# Fitting a nanobody to the helical face of a toxin

The nanobody covers a largely helical patch on a toxin from Flavobacteriaceae, where aromatic and aliphatic side chains lie among polar ones. All structures here are modeled, so every effect on binding is a prediction rather than a measurement.

Target sequence: MGNYKLSSRATVDISDIYMYGINKFGVKLSKSYVLELHQNLNLLIKHKELWRPAFYIKNGLFKYSYKSHIIFFVEDEHFVFISRILHKTMDFRSHL

Starting nanobody: EVQLAESGGGLVEPGGSLRLSCAASGRTLGGLPMGWGRQAPGKQRELVATILGTGRTLYVDSVKGRFTISRDNAKNTVYLQMNSLKPEDTAVYYCNAFRVTITSFQADSWGQGTQVTVSS

The predicted pose of the binder on its target:
Amino acid sequence: MGNYKLSSRATVDISDIYMYGINKFGVKLSKSYVLELHQNLNLLIKHKELWRPAFYIKNGLFKYSYKSHIIFFVEDEHFVFISRILHKTMDFRSHL
Amino acid sequence: EVQLAESGGGLVEPGGSLRLSCAASGRTLGGLPMGWGRQAPGKQRELVATILGTGRTLYVDSVKGRFTISRDNAKNTVYLQMNSLKPEDTAVYYCNAFRVTITSFQADSWGQGTQVTVSS
């Protein structure tokens, strides 16, 4: 278990996070936050003790929180599939 | 490969309006955030309007209430409606798509831009 893949929706999510951050905080801070998200994605695939079930949304779904965002993912045989990266204030059911 | 083509620029009097279009060809943009930037002579390019994949729009303070960004995903086109134009809005306007991946940050501009000139 050494890899993760972003869904096409998660790619849009992280791109939106970056562009929102540029508008609110500037390029430097926005880039740093997205790099931290990348680092936390690598951390979560190595440490299953950090995973939290999100079964109330979907069977087999897990979540991991980092600062203002929650990463939603499922486990596959060979990798972790990142379904969405959503702001913690969002209604997750309408986005999953 | 994606090609972006900006159009709709021109010469307009202060207080006038213009509508810019940005048509994407080659590949669909897949709902990625899109933006309009501008570059005046001797200045750095600034991003003035953004439409996120969620549909949320963002503006810099200098254009809020005057500019409106919108998207037509069926036509793979993004628009910038510019109202109450001022001489300070004179610039070449570029549209951008932005894709952030695990391994790279890319702030891409694929168009040649369209000139907007606001003068009496």
């Amino acid at each position: 278990m050494g890899n993760y893949k972003l869904s096409s929706r998660a790619t849009v999510d992280i791109s939106d996070i970056y562009m929102y951050g540029i508008n609110k905080f500037g390029v430097k801070l926005s880039k740093s936050y997205v790099l931290e998200l990348h680092q936390n994605l690598n951390l979560l695939i190595k440490h299953k003790e950090l995973w939290r079930p999100a079964f109330y949304i979907k069977n087999g779904l897990f979540k991991y929180s980092y600062k203002s965002h929650i990463i939603f993912f499922v486990e596959d045989e060979h990798f972790v599939f990142i379904s969405r990266i959503l702001h913690k204030t969002m209604d997750f059911r309408s986005h999953l | 490969e994606v090609q972006l083509a900006e159009s709709g620029g021109g010469l307009v009097e202060p207080g006038g309006s213009l509508r810019l279009s940005c048509a994407a060809s080659g590949r669909t943009l897949g709902g990625l955030p899109m933006g309009w930037g501008r570059q005046a002579p001797g200045k750095q390019r600034e991003l003035v309007a953004t439409i996120l994949g969620t549909g949320r729009t963002l503006y810099v303070d200098s254009v809020k209430g005057r500019f409106t960004i919108s998207r037509d995903n069926a036509k793979n086109t993004v628009y910038l409606q510019m109202n109450s134009l001022k001489p300070e809005d004179t610039a070449v306007y570029y549209c951008n798509a932005f894709r952030v991946t695990i391994t790279s940050f890319q702030a891409d501009s694929w168009g040649q831009g369209t000139q907007v000139t606001v003068s009496s």

Numbering runs sequentially along each chain, without an antibody scheme. Changes are always in the nanobody. Each mutant is built on and compared with the template, the best design so far, and is discarded unless it improves on it.

## The CDR3 and CDR2 loops

Can I order p.Phe98Tyr + p.Ile102Val without worrying about losing binding? Phe98 rests on target Tyr18 and Met19, and Ile102 on target Tyr4, Leu6 and His38. No, predicted binding drops sharply. No reliable pose emerges; the added hydroxyl or the shorter side chain may spoil the packing.

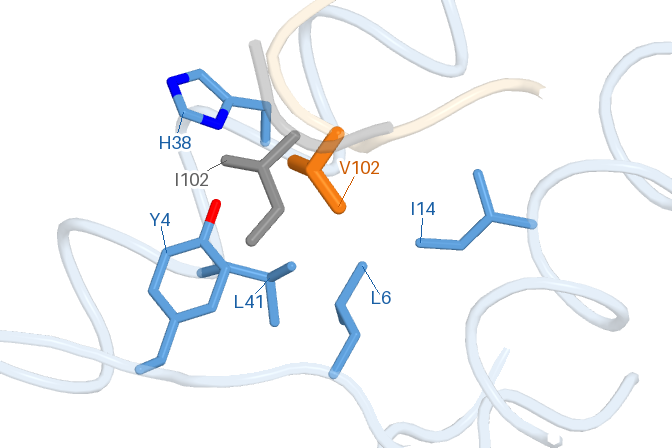
The p.Ile102Val change near target Tyr4, Leu6 and His38, with the old side chain gray, the new one orange and target residues blue. Throughout, dashed lines are the polar contacts of just the one model drawn; a bond that most other predictions lack is treated as absent in the text.

Good or bad for binding: p.Leu52Gln + p.Phe105Glu? Leu52 touches target Asp16, while Phe105 lies against target Tyr18, Lys31, Val34 and Leu35. Very bad, the model predicts. The placement becomes uncertain, perhaps because glutamate suits that mostly greasy patch poorly.

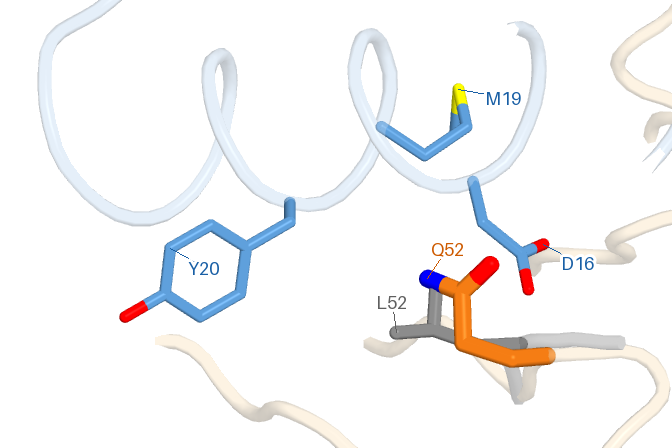
The p.Leu52Gln change, overlaid on the template's pose, near target Asp16, Met19 and Tyr20.

What's the likely effect of p.Ile102Tyr + p.Phe105Asp? Ile102 meets the target around Leu6, and Phe105 around Leu35. A large predicted loss, with no dependable pose. Again an acid replaces a contacting ring, though the bulkier Tyr102 could also be responsible.

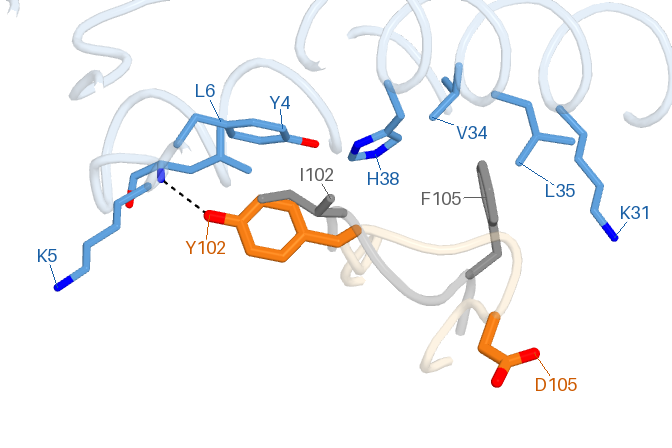
The p.Ile102Tyr + p.Phe105Asp changes near target Tyr4, Leu6, Val34 and Leu35.

Can I order p.Leu52Arg + p.Leu58Ile and expect to keep binding? Leu52 adjoins target Asp16, and Leu58 contacts target Tyr20 and Asn23. No, modeled binding falls steeply. Arginine could in principle pair with the aspartate, but no convincing complex forms.

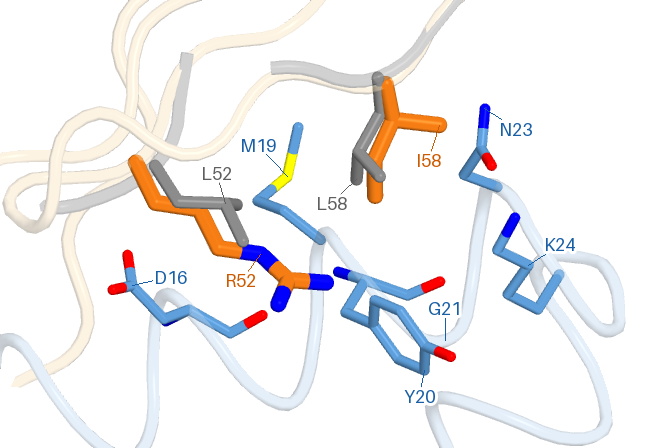
The p.Leu52Arg + p.Leu58Ile changes, overlaid on the template's pose, near target Asp16, Tyr20 and Asn23.

Good or bad for binding: p.Thr54Arg + p.Arg99Gly? Thr54's backbone hydrogen-bonds to target Asp16, and Arg99 grazes target Thr11 and Ser15. Very bad, by prediction, and the pose is unresolved. Arginine might crowd CDR2, or glycine might loosen CDR3.

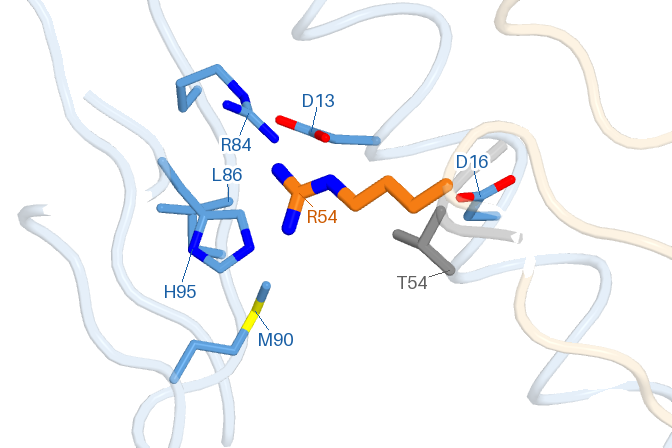
The p.Thr54Arg change, overlaid on the template's pose, near target Asp13, Asp16 and Arg84.

What's the likely effect of p.Leu52Phe + p.Ile102Ser? Leu52 sits against target Asp16, and Ile102 against target Tyr4, Leu6 and His38. Expect a heavy loss. The model finds no trustworthy arrangement; serine offers little nonpolar surface, and phenylalanine may not fit.

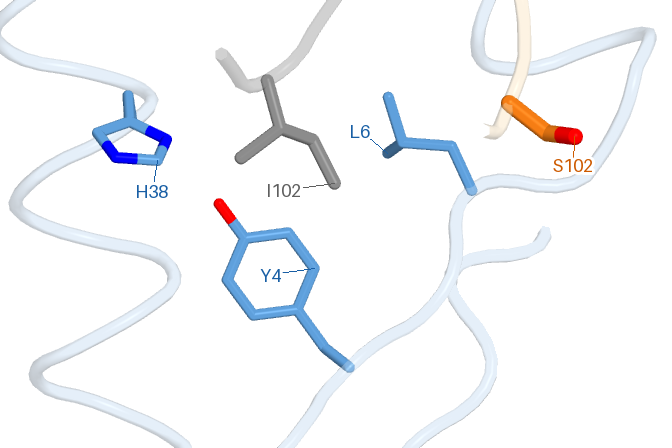
The p.Ile102Ser change, overlaid on the template's pose, near target Tyr4, Leu6 and His38.

Is p.Leu52Met + p.Arg56Tyr safe to order? Leu52 contacts target Asp16, and Arg56 leans on target Tyr20. No, predicted binding is much weaker, again without a credible pose. Position 52 may need leucine's shape, although it never changes alone.

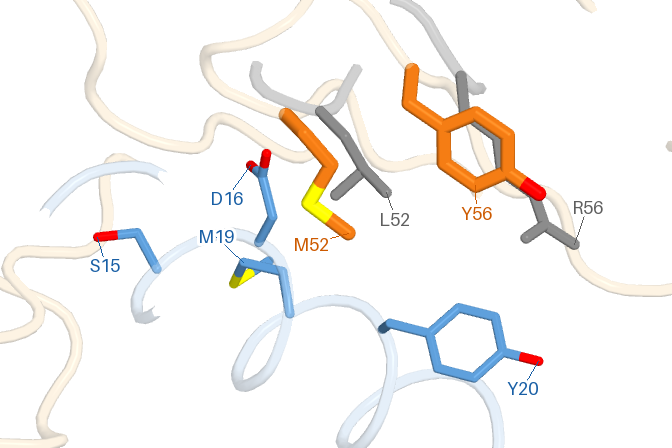
The p.Leu52Met + p.Arg56Tyr changes near target Asp16, Met19 and Tyr20.

## Along the target helix from Val12 to Asn23

Good or bad for binding: p.Leu32Met + p.Leu58Ile? Leu32 touches target Val12, and Leu58 target Tyr20 and Asn23. Bad, the model predicts. Both replacements keep those partners, and the nanobody's Thr50 gains a hydrogen bond to target Asn23, so the contacts don't explain the decline.

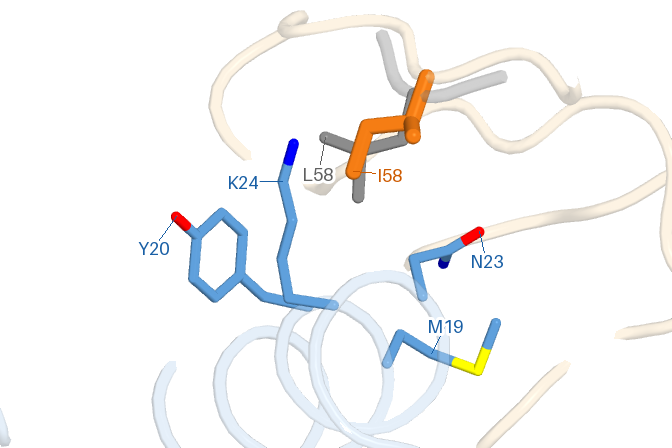
The p.Leu58Ile change near target Tyr20 and Asn23.

What's the likely effect of p.Leu58Ile + p.Phe98Ile? Leu58 covers target Tyr20 and Asn23, and Phe98 target Tyr18 and Met19. A predicted gain, and this mutant becomes the template. Both isoleucines keep those contacts, nanobody Leu47 and Leu52 reach target Met19, and Thr50 again bonds to target Asn23. A smaller residue at 98 may let the nanobody settle closer, though neither change is tested alone.

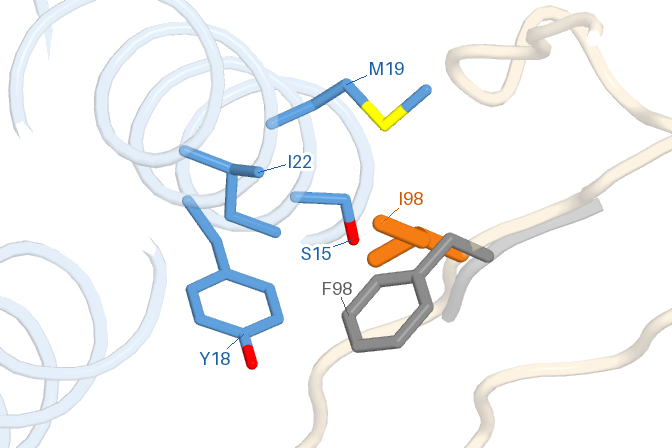
The p.Phe98Ile change near target Ser15, Tyr18, Met19 and Ile22.

Can I order p.Thr54Ser + p.Thr57Leu + p.Gln106Leu without losing binding? Thr54's backbone bonds to target Asp16; Thr57 and Gln106 have no lasting target contact. Yes, predicted binding holds about steady, and the template stays. Ser54 keeps the bond, Leu57 remains uninvolved, and Leu106 meets target Tyr18 and Lys31. That packing may be offset as nanobody Thr101 loses a backbone hydrogen bond to target His38 and Ile102 leaves target Lys5.

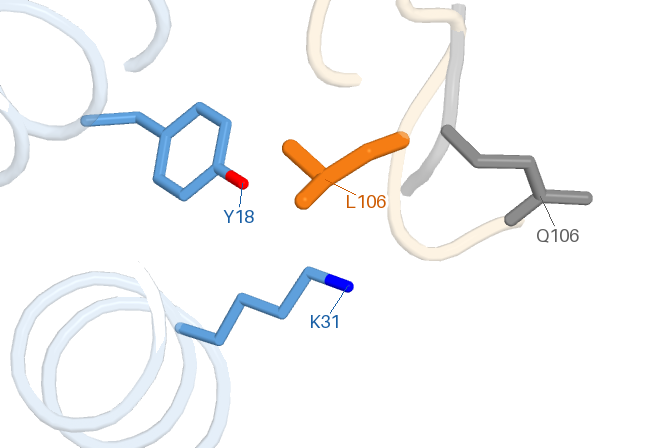
The p.Gln106Leu change near target Tyr18 and Lys31.

Good or bad for binding: p.Thr54Ser + p.Gln106Leu + p.Asp108Leu? Thr54 holds target Asp16 through its backbone, while Gln106 and Asp108 make no consistent contact. Good, by prediction, and all three changes enter the template. Ser54 retains the bond, Leu106 covers target Ile14, Ser15 and Tyr18, Leu108 reaches target Met19, and Leu47 adds target Asn23. The wider nonpolar contact seems to outweigh losses, including nanobody Val100's backbone hydrogen bond to target Ser15. Comparison with the previous mutant points to Leu108, although position 57 differs too.

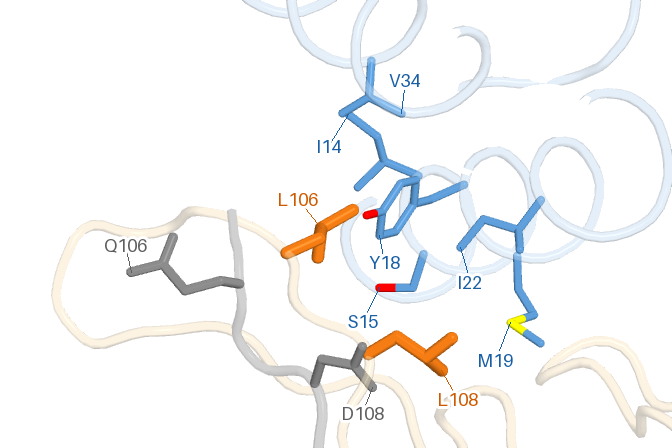
The p.Gln106Leu + p.Asp108Leu changes near target Ile14, Ser15, Tyr18 and Met19.

## Around target Asp16, Tyr18 and Tyr20

What's the likely effect of p.Pro33Arg + p.Leu52Ile + p.Gly53Glu? Pro33 nestles against target Ser15, Asp16 and Met19, Leu52 touches the latter two, and Gly53's backbone bonds to Asp16. A large predicted loss. Arg33 forms a salt bridge with target Asp16, but the nanobody shifts, Ile52 and Glu53 disengage, and Thr50 loses its bond to target Asn23. The new charge pair apparently cannot replace the original fit.

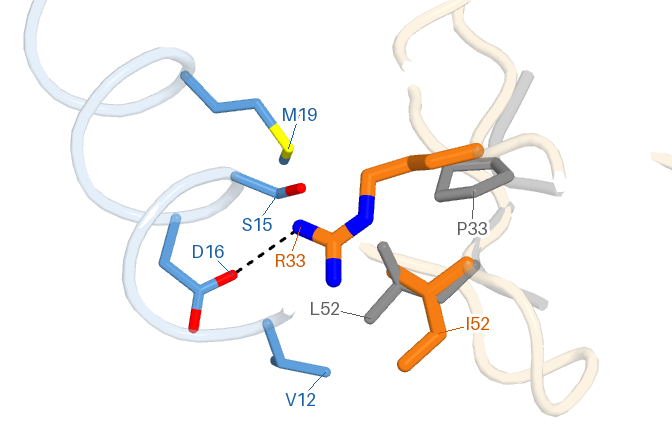
The p.Pro33Arg + p.Leu52Ile changes, with the template overlaid on the new pose, near target Ser15, Asp16 and Met19.

Can I safely order p.Leu29Ser + p.Leu106Arg + p.Leu108Asp? Leu29 brushes target Thr11, Leu106 covers target Ile14, Ser15 and Tyr18, and Leu108 meets target Met19. No, modeled binding drops. None of the replacements holds a contact, and although nanobody Val100 regains its bond to target Ser15, the lost leucine packing probably matters more.

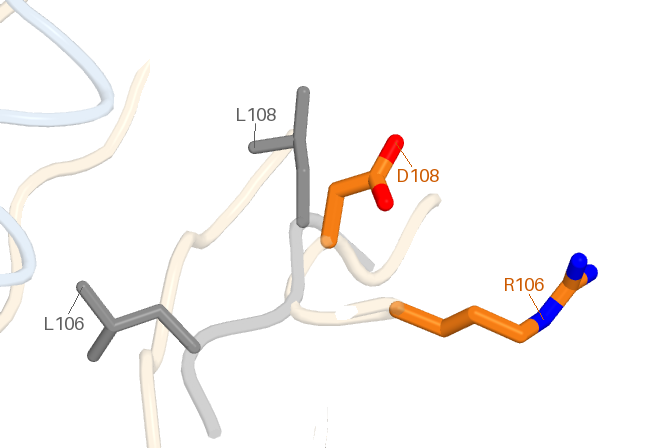
The p.Leu106Arg + p.Leu108Asp changes, with the template overlaid on the new pose and no target residue near enough to draw.

Good or bad for binding: p.Gly53His + p.Ile58Leu + p.Asn96Trp? Gly53 bonds to target Asp16, Ile58 rests on target Tyr20 and Asn23, and Asn96 skims target Met19. Very bad, the model predicts. His53 keeps the bond and adds target Val12, Leu58 keeps its partners, and Trp96 meets target Met19. However, nanobody Leu47 and Leu52 both leave that methionine, suggesting that added bulk displaces existing packing.

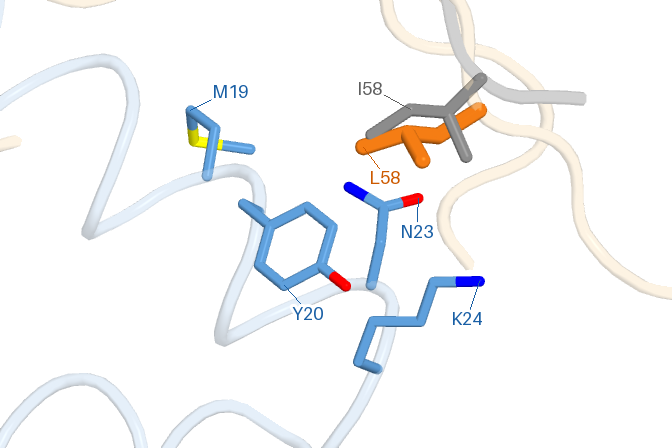
The p.Ile58Leu change near target Tyr20 and Asn23.

What's the likely effect of p.Leu29Trp + p.Ile58Phe + p.Leu106Arg? Leu29 grazes target Thr11, Ile58 contacts target Tyr20 and Asn23, and Leu106 the patch around target Tyr18. Expect a large loss. Trp29 and Arg106 find no stable partner, while Phe58 extends to target Lys24. Nanobody Arg56 also ends up near that lysine, so repulsion may compound the loss of Leu106.

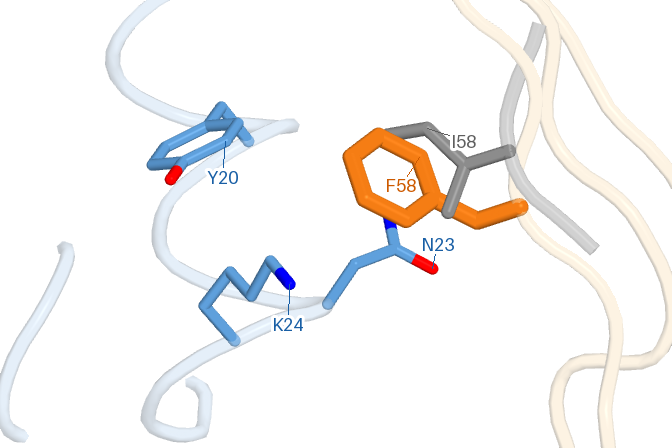
The p.Ile58Phe change near target Tyr20, Asn23 and Lys24.

Can I order p.Gly53Glu + p.Ile58Ser + p.Val100Thr without worry? Gly53 bonds to target Asp16, Ile58 lies on target Tyr20 and Asn23, and Val100 only brushes target Thr11. No, predicted binding plunges, with no reliable pose. Glutamate may repel the aspartate, and serine may leave the tyrosine uncovered.

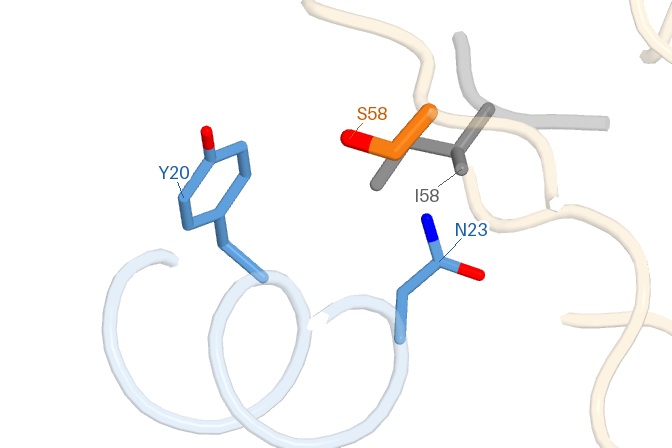
The p.Ile58Ser change near target Tyr20 and Asn23.

Good or bad for binding: p.Gly53His + p.Ile58His? Gly53's backbone engages target Asp16, and Ile58 spans target Tyr20 and Asn23. Very bad, by prediction. His53 again keeps its bond and touches target Val12, but His58 loses target Tyr20, and nanobody Leu47 leaves target Met19 and Asn23. Either ring could be disturbing the fit.

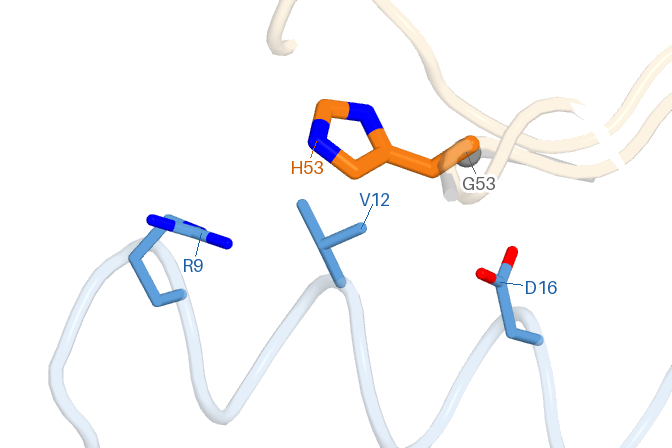
The p.Gly53His change near target Arg9, Val12 and Asp16.

What's the likely effect of p.Ile98Tyr + p.Leu106Lys + p.Leu108Asp? Ile98 contacts target Ser15, Tyr18 and Met19, Leu106 target Ile14, Ser15 and Tyr18, and Leu108 target Met19. A large predicted loss. Tyr98 retains only the methionine, and neither charged residue engages. Nanobody Val100 returns to target Ser15 and Tyr18, but apparently cannot replace the missing aliphatic cluster.

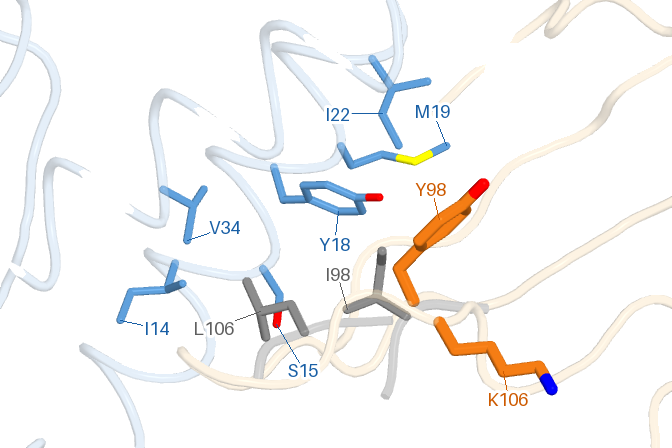
The p.Ile98Tyr + p.Leu106Lys changes near target Ile14, Ser15, Tyr18 and Met19.

## The whole interface

The best design carries p.Thr54Ser + p.Leu58Ile + p.Phe98Ile + p.Gln106Leu + p.Asp108Leu. It is predicted to bind far better than the starting nanobody, with a confidently modeled interface.

Final nanobody: EVQLAESGGGLVEPGGSLRLSCAASGRTLGGLPMGWGRQAPGKQRELVATILGSGRTIYVDSVKGRFTISRDNAKNTVYLQMNSLKPEDTAVYYCNAIRVTITSFLALSWGQGTQVTVSS

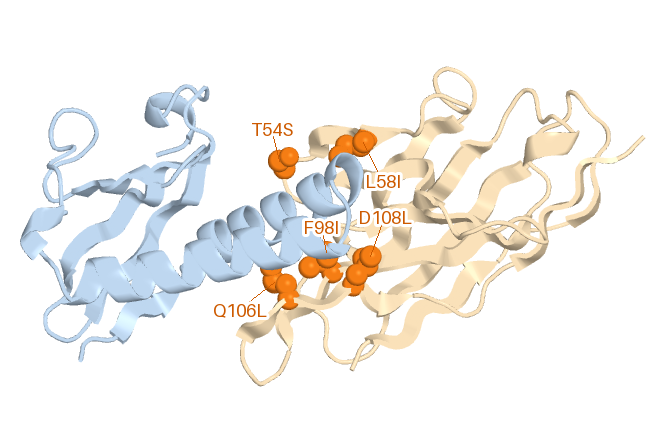
The final complex, with the target pale blue, the nanobody pale orange and side chains that differ from the start as orange spheres.

The predictions favor aliphatic packing around target Tyr18 and Met19. Nanobody Ile98, Leu106 and Leu108 supply it from CDR3, while Pro33, Leu47, Thr50 and Leu52 also surround the methionine. Toward the edges, the favored design sets Leu32 on target Val12, Phe105 on target Leu35, and Ile58 and Arg56 on target Tyr20. Its polar anchors are backbone hydrogen bonds from Gly53 and Ser54 to target Asp16, and a hydrogen bond from Thr50 to target Asn23.

Because changes always come in groups, the warnings are inferences. The predictions disfavor charge at nanobody positions 105, 106 and 108, tyrosine at 98, rings or serine at 58, and replacing Leu52 or Gly53. They favor meeting target Asp16 with backbone hydrogen bonds over reaching for it with arginine, and keeping compact nonpolar side chains against the helix.